Designing a nanobody against a bacterial J domain-containing protein

The binder covers a mostly helical surface on a J domain-containing protein from Betaproteobacteria, a patch that mixes hydrophobic and polar side chains and includes an adjoining loop. All structures and outcomes here come from computation, not experiment.

Target sequence: MTDYYQTLGVLDQASDVVIHSAYQALSKHHQHILQDSTTSLVEQNQARLDLQAIEQAYQILGDPIKRKEYDSARNHNPYELGKKFGKFFSKFKN

Starting nanobody: QVQLVESGGGLVQAGGSLRLSCAASGSISNVFKMGWYRQAPGKQRELVATITGAGSTNYADSVKGRFTISRDNAKNTVYLQMNSLKPEDTAVYYCRHLAVRAGSVYDYWGQGTQVTVSS

In silico complex, binder last:
Amino acid sequence: MTDYYQTLGVLDQASDVVIHSAYQALSKHHQHILQDSTTSLVEQNQARLDLQAIEQAYQILGDPIKRKEYDSARNHNPYELGKKFGKFFSKFKN
Amino acid sequence: QVQLVESGGGLVQAGGSLRLSCAASGSISNVFKMGWYRQAPGKQRELVATITGAGSTNYADSVKGRFTISRDNAKNTVYLQMNSLKPEDTAVYYCRHLAVRAGSVYDYWGQGTQVTVSS
């Protein structure tokens, strides 16, 4: 199971402000890679995948209600976490 | 002050194996992505492999199936297992860490370790 906190490079006790700041910094960094015509195709493709992962993590962690649900599932039932939040957590508890 | 230190390079015969390690000499927490790059004489630095904090990996086509990137979260260390080495793998290999701290992205590079593959 992939951990959204690990995806954003933040601690699972991070404040909402820290999570938002990480999202903005990572998004800006990877968007600049996509806009830089001197960056290799391999690196641009990696930046697209990274942005998708960053966006998916923030859709949950950037919403206080969804974050509470995510944290609850994460702490009490790893199987439900994988089922509820999909493929990004398929390896978390194995 | 953070420094990345690569180790494990050296001279090896074609078909051989090497394992590179990269350790941080300071405090790095919350690393978003780690990676290995290489630069051969007279060529531009190129991406070899990356691994995210979540464990997702990516490889250059030229090394797929031969190289494996991994990390040890407890040691904050990234590794590159290089198998079936070829003379064209000869290069200086650089470790890279991308970390997020206080709303900024920090891009750390190591000093490099030489890998030489003889025919």
């Amino acid at each position: 199971m992939t951990d959204y906190y690990q995806t954003l490079g933040v601690l699972d006790q991070a404040s909402d402000v820290v999570i938002h700041s990480a999202y903005q910094a990572l998004s800006k960094h990877h968007q600049h890679i996509l806009q830089d015509s001197t960056t290799s195709l391999v690196e641009q493709n990696q930046a697209r995948l990274d942005l998708q992962a960053i966006e998916q993590a923030y859709q949950i962690l950037g919403d206080p209600i969804k974050r509470k649900e995510y944290d609850s599932a994460r702490n009490h039932n790893p199987y439900e976490l994988g089922k509820k939040f999909g493929k990004f957590f398929s390896k978390f508890k194995n | 002050q953070v420094q990345l230190v690569e180790s494990g390079g050296g001279l090896v015969q074609a078909g051989g194996s090497l394992r590179l390690s990269c350790a941080a000499s300071g405090s790095i927490s919350n690393v978003f992505k780690m990676g290995w790059y290489r630069q051969a004489p007279g060529k531009q630095r190129e991406l070899v492999a990356t691994i995210t904090g979540a464990g997702s990996t990516n490889y250059a086509d030229s090394v797929k199936g031969r190289f494996t990137i991994s990390r040890d979260n407890a040691k904050n260390t990234v590794y590159l297992q290089m198998n079936s080495l070829k003379p064209e793998d000869t290069a200086v290999y650089y470790c890279r860490h991308l970390a997020v701290r206080a709303g900024s992205v920090y891009d750390y590079w190591g000093q490099g370790t030489q890998v030489t593959v003889s025919s």

Numbering runs sequentially along each chain, not by an antibody scheme. CDR1, CDR2 and CDR3 are the nanobody's binding loops. Each variant is made from the baseline, the best design so far, and compared with it.

1. Q: Binder serine 104, in CDR3, grazes target Ala25. Does changing it to tyrosine compromise recognition of the target?

A: No, predicted recognition is about the same, and the baseline stays. Tyrosine also only brushes Ala25, so its ring apparently finds little to rest on.

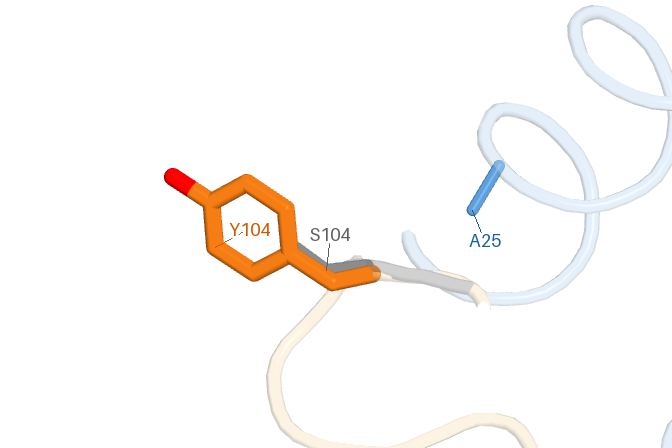
Serine 104 to tyrosine near target Ala25, with the old side chain gray, the new one orange and target residues blue. Here and below, any dashes link polar atoms that lie close in one sampled model; a bond that most other predictions lack is treated as absent in the text.

2. Q: In CDR1, binder Asn30 lies against target Gly9, Val10 and Leu11, while Phe32 contacts target Thr7, Leu26, His30, Asp50 and Ile54. After changing asparagine 30 to valine and phenylalanine 32 to leucine, how does binding compare with the baseline?

A: It is predicted to be far worse, and both replacements are dropped. No reliable pose emerges. Leucine may underfill the ring's space, but either change could be responsible.

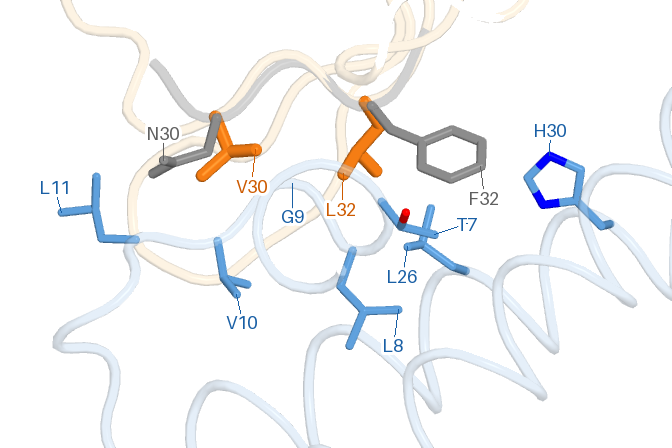
Asparagine 30 to valine and phenylalanine 32 to leucine, overlaid on the baseline pose near target Gly9, Leu11 and Leu26.

3. Q: Binder Lys33, in CDR1, forms a salt bridge with target Asp50. True or false: changing lysine 33 to leucine would favor binding.

A: False; predicted binding falls sharply, and the baseline stays. The complex cannot be modelled with confidence. A bulky hydrophobic group may sit poorly beside the charged aspartate, though this does not show that the bridge itself is required.

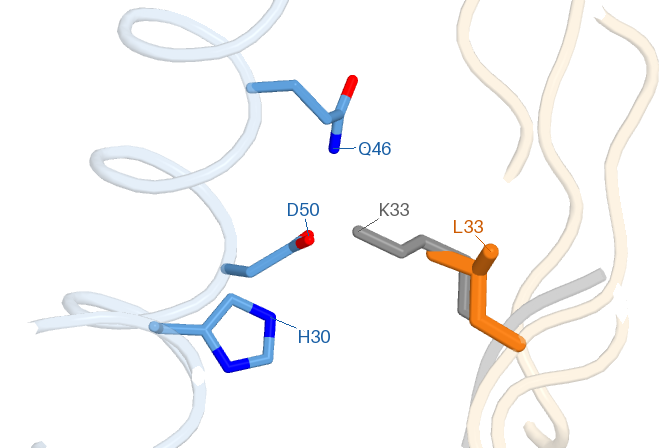
Lysine 33 to leucine near target His30, Gln46 and Asp50.

4. Q: Binder Val105, in CDR3, rests on target Ala25, Leu26 and His29. Does changing valine 105 to leucine compromise recognition?

A: No, predicted recognition improves, and this becomes the baseline. Leucine keeps the same partners, and binder Lys33 gains a hydrogen bond to target His30. The longer hydrophobic side chain probably fits this helix face more snugly.

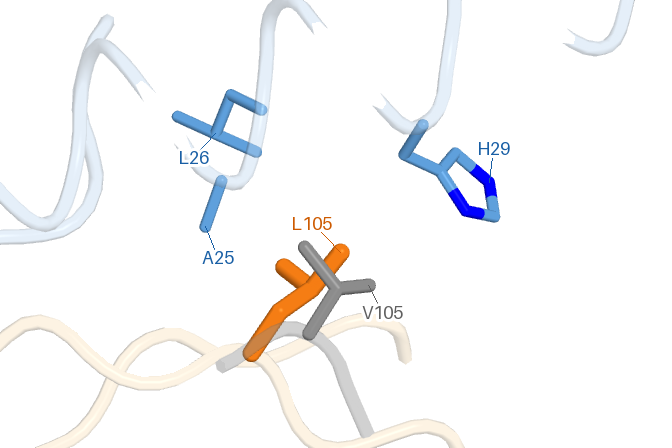
Valine 105 to leucine near target Ala25, Leu26 and His29.

5. Q: In this baseline, binder Thr50 of CDR2 only skims target Gln46. After changing threonine 50 to histidine, how does binding compare?

A: It is predicted to be far worse, so the replacement is not kept. Histidine also makes only glancing contact with Gln46, and the contacts do not explain the loss.

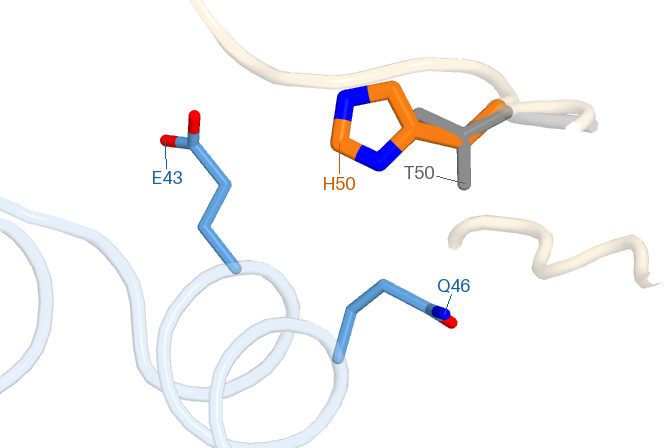
Threonine 50 to histidine near target Glu43 and Gln46.

6. Q: Binder Val100, in CDR3, sits against target Gly9, Ala22 and Leu26. True or false: changing valine 100 to isoleucine would favor binding.

A: True, by prediction, and this is the new baseline. Isoleucine keeps those partners, and binder Gly103 gains a backbone-to-backbone hydrogen bond with target Ala22, although binder Leu105 loses its packing against Ala25 and Leu26. The extra carbon may fill this nonpolar site better and shift the loop.

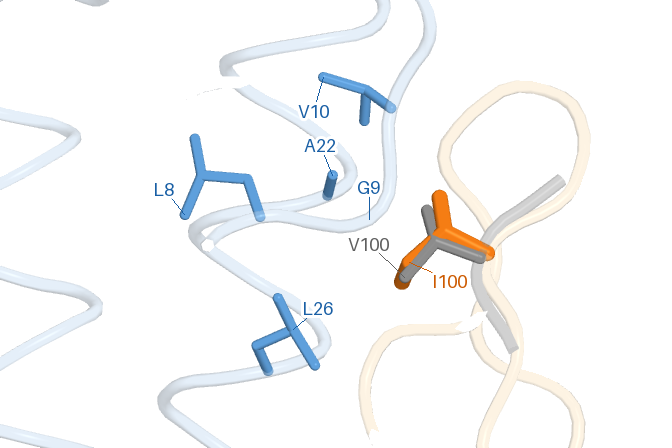
Valine 100 to isoleucine near target Gly9, Ala22 and Leu26.

7. Q: Binder Phe32 now contacts target Leu8 as well as its earlier partners, while Gly55, in CDR2, has no lasting contact. Does changing phenylalanine 32 to leucine and glycine 55 to isoleucine compromise recognition?

A: Yes, predicted recognition suffers badly, and the baseline stays. The binder's placement becomes uncertain. Leu32 is common to this variant and variant 2, which casts suspicion on losing the ring without isolating it.

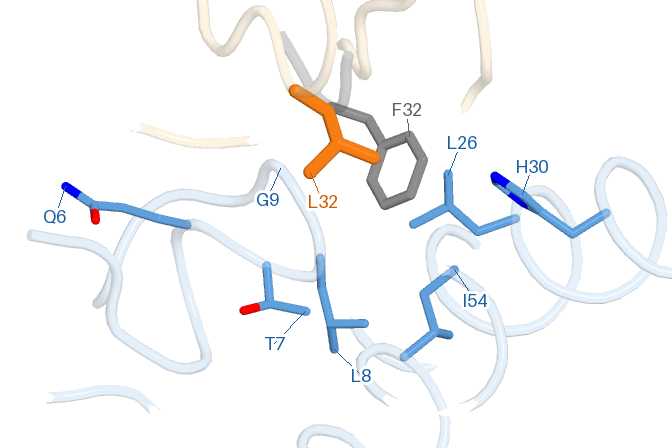
Phenylalanine 32 to leucine near target Thr7, Leu8, Leu26 and His30.

8. Q: Binder Lys33 bonds with target Asp50 and His30, and Ile100 contacts target Gly9, Ala22 and Leu26. After changing lysine 33 to proline and isoleucine 100 to leucine, how does binding compare?

A: It is expected to be far worse, and neither replacement is kept. No dependable pose is found. Proline removes a backbone hydrogen-bond donor and could distort the chain beside binder Phe32, though the leucine may contribute too.

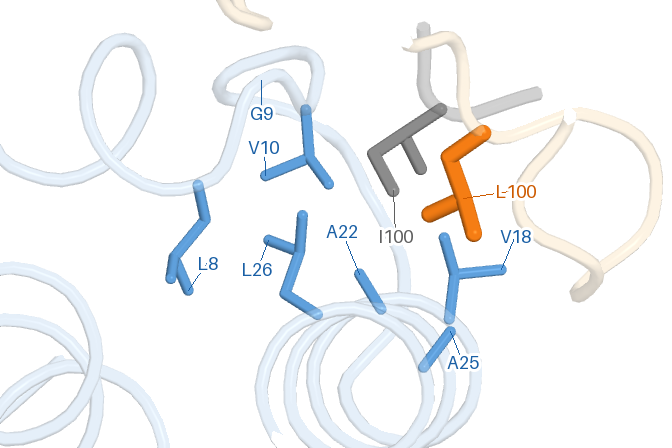
Isoleucine 100 to leucine, overlaid on the baseline pose near target Gly9, Ala22 and Leu26.

9. Q: In CDR2, binder Gly55 has no regular partner and Tyr59 grazes target Val42. True or false: changing glycine 55 to arginine and tyrosine 59 to phenylalanine would favor binding.

A: False; predicted binding is worse, and the baseline stays. Arginine finds no consistent partner, and phenylalanine still just brushes Val42. These contacts leave the decline unexplained.

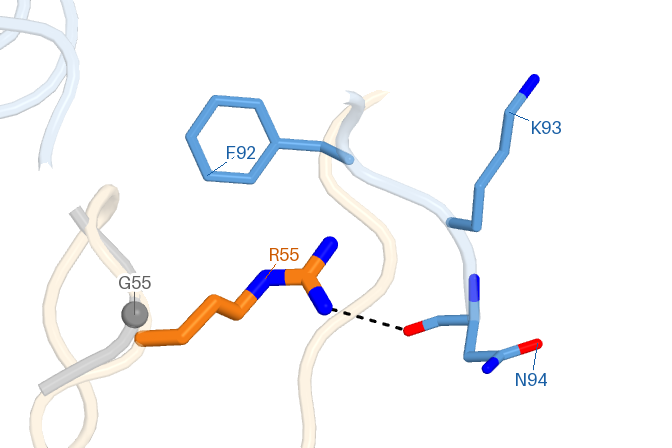
Glycine 55 to arginine, with target Phe92, Lys93 and Asn94.

10. Q: Binder Asn30 lies along target Gly9, Val10 and Leu11, and Ile100 meets target Gly9, Ala22 and Leu26. Does changing asparagine 30 to tyrosine and isoleucine 100 to leucine compromise recognition?

A: Yes, predicted recognition declines, and both are dropped. Tyrosine retains only Gly9, while leucine keeps all of isoleucine's partners. Binder Leu105 regains target Ala25, but Phe32 loses target Leu8 and Gly103 loses its backbone bond. Either new shape may unsettle the fit.

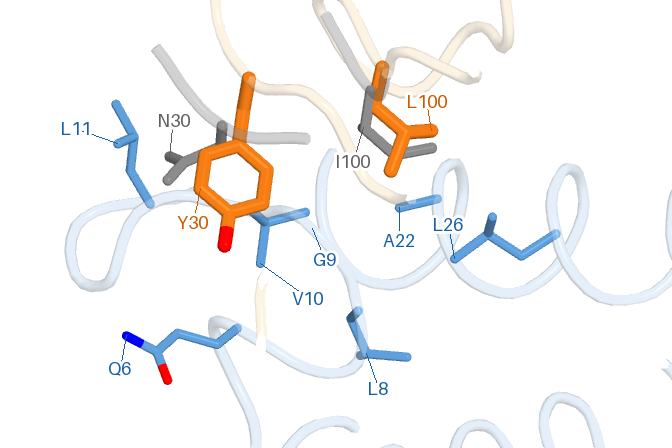
Asparagine 30 to tyrosine and isoleucine 100 to leucine near target Gly9, Val10, Leu11 and Ala22.

11. Q: Binder Met34, in CDR1, makes no steady contact, and Ala54, in CDR2, touches target Thr2. After changing methionine 34 to threonine and alanine 54 to isoleucine, how does binding compare?

A: It is predicted to be better, and both replacements enter the baseline. Isoleucine packs against target Gln6 and Thr7 instead, and binder Leu105 recovers target Ala25. The larger side chain plausibly covers more surface, but Thr34, still without a target partner, could help indirectly.

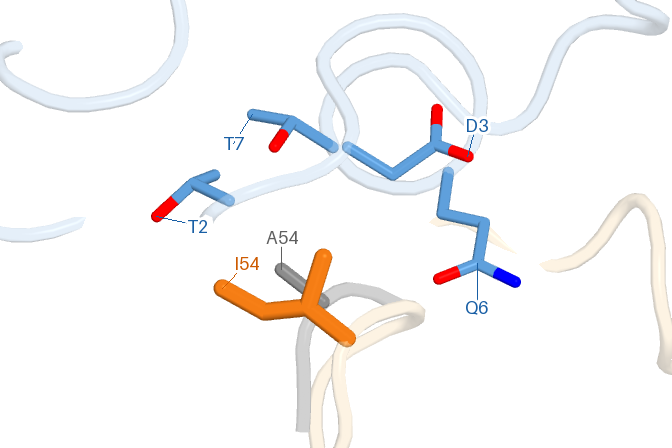
Alanine 54 to isoleucine near target Thr2, Gln6 and Thr7.

12. Q: Binder Lys33 pairs with target Asp50 and His30, while Thr50 now packs against and hydrogen-bonds to target Gln46. True or false: changing lysine 33 to serine and threonine 50 to histidine would favor binding.

A: True; predicted binding improves, and both are carried forward. Serine has no steady contact, while histidine keeps both interactions with Gln46. Binder Arg96 trades a salt bridge with target Glu43 for a hydrogen bond to target His29. The Asp50 bridge is therefore dispensable here. Since histidine alone fared badly in variant 5, the smaller serine may make room for it, although the baseline has also changed elsewhere.

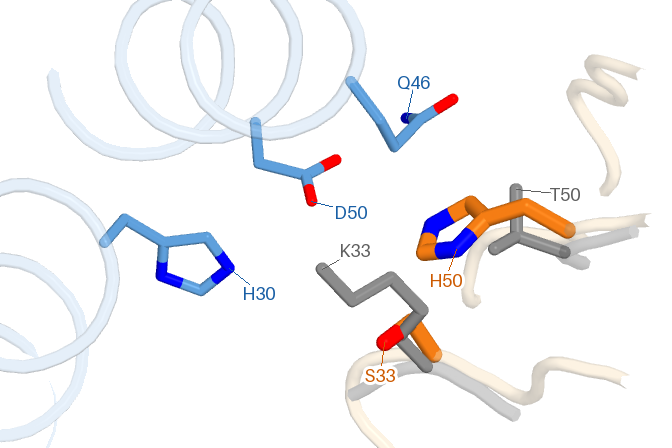
Lysine 33 to serine and threonine 50 to histidine near target His30, Gln46 and Asp50.

13. Q: Binder Phe32 nestles among target Thr7, Leu8, Leu26, His30, Asp50 and Ile54. Does changing phenylalanine 32 to methionine compromise recognition?

A: Yes, severely in the prediction, and the baseline stays. No convincing pose remains. This lone replacement suggests that hydrophobicity is not enough and the site needs a broad, rigid ring, consistent with both leucine variants.

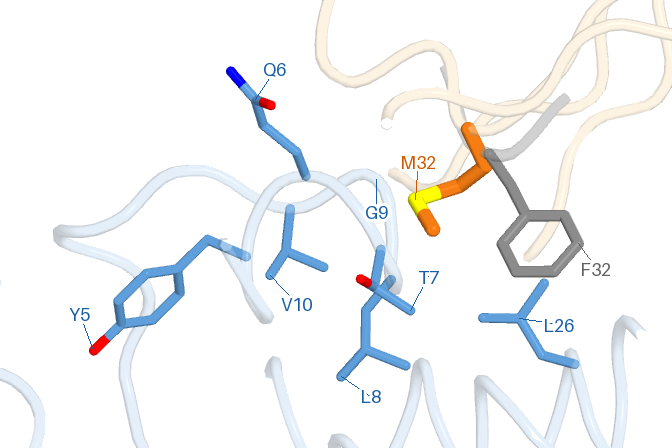
Phenylalanine 32 to methionine, overlaid on the baseline pose near target Thr7, Leu8 and Leu26.

14. Q: Binder Val31, in CDR1, lightly touches target Gln6 and Gly9. After changing valine 31 to threonine, how does binding compare?

A: It is predicted to be comparable, so the baseline stays. Threonine has a similar shape and the same faint contacts, so its hydroxyl probably matters little.

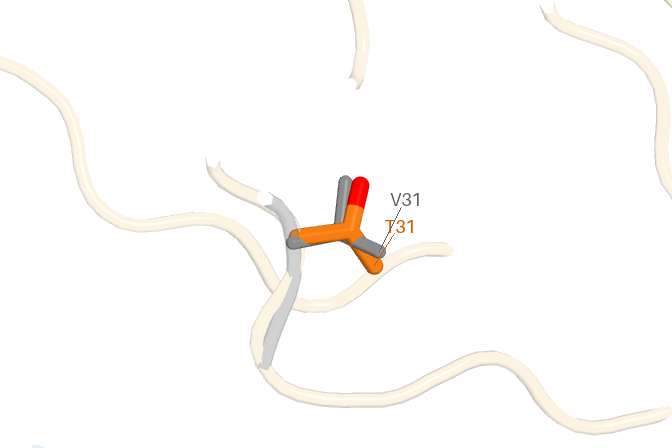
Valine 31 to threonine, with no target residue close enough to draw.

15. Q: Binder Leu105 lies on target Ala25, Leu26 and His29. True or false: changing leucine 105 to glutamine would favor binding.

A: False; predicted binding is far worse, and leucine stays. The pose becomes unreliable. A polar amide is probably costly to bury on this largely nonpolar patch.

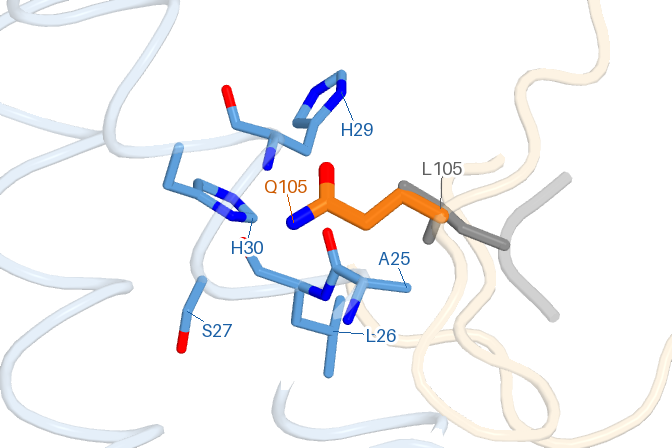
Leucine 105 to glutamine, overlaid on the baseline pose near target Ala25, Leu26 and His29.

16. Q: Binder Gly103, in CDR3, forms a backbone hydrogen bond with target Ala22. Does changing glycine 103 to lysine compromise recognition?

A: Yes, predicted recognition drops steeply, and glycine stays. Lysine leans on target Ser21, and the backbone bond disappears. Having no side chain probably lets glycine bring the loop close to the helix.

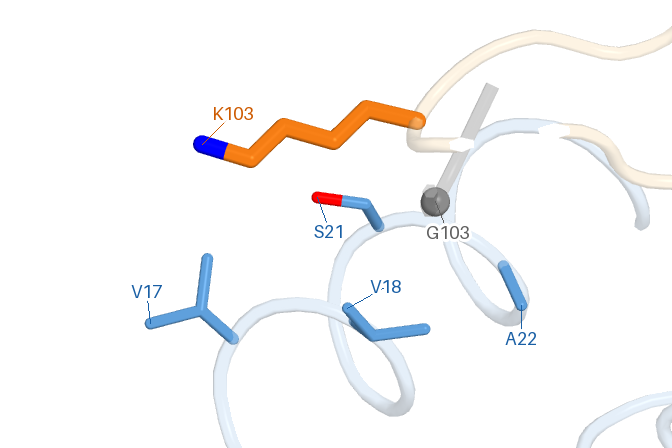
Glycine 103 to lysine near target Ser21 and Ala22.

The best design is variant 12, which carries Ser33, Thr34, His50, Ile54, Ile100 and Leu105. It has a confidently modelled interface and far better predicted binding than the start.

Final nanobody: QVQLVESGGGLVQAGGSLRLSCAASGSISNVFSTGWYRQAPGKQRELVAHITGIGSTNYADSVKGRFTISRDNAKNTVYLQMNSLKPEDTAVYYCRHLAIRAGSLYDYWGQGTQVTVSS

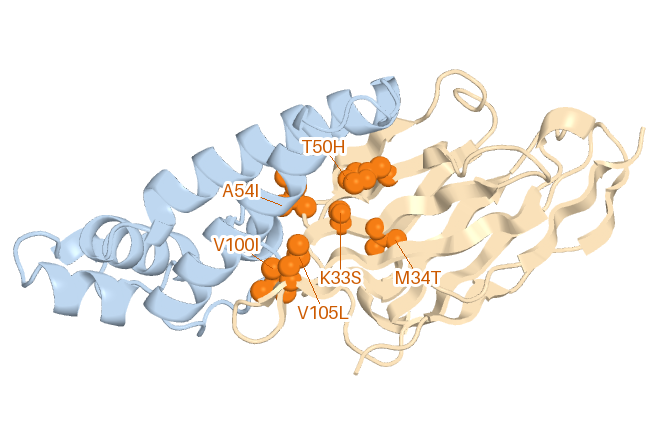
The final complex, with the target pale blue, the binder pale orange and side chains that differ from the start as orange spheres.

The predictions favor a hydrophobic center: binder Phe32 among target Leu8, Leu26, His30 and Ile54, binder Ile100 against target Ala22 and Leu26, and binder Leu105 across target Ala25, Leu26 and His29. Glycine is favored at binder position 103, where the backbone meets target Ala22.

Around this center, binder His50 and Asn58 hydrogen-bond to target Gln46, and binder Arg96 to target His29. Framework Leu47 and Ala60, never varied, cover target Val42. Binder Ser33 with His50, and Thr34 with Ile54, are supported only as pairs. Binder positions 31 and 104 tolerate the replacements tried, without gain.

The predictions disfavor losing the ring at binder position 32, leucine at 33, glutamine at 105, lysine at 103, and histidine at 50 while Lys33 remains. Replacements at binder positions 30 and 55 also warrant caution, though they appear only in unsuccessful pairs.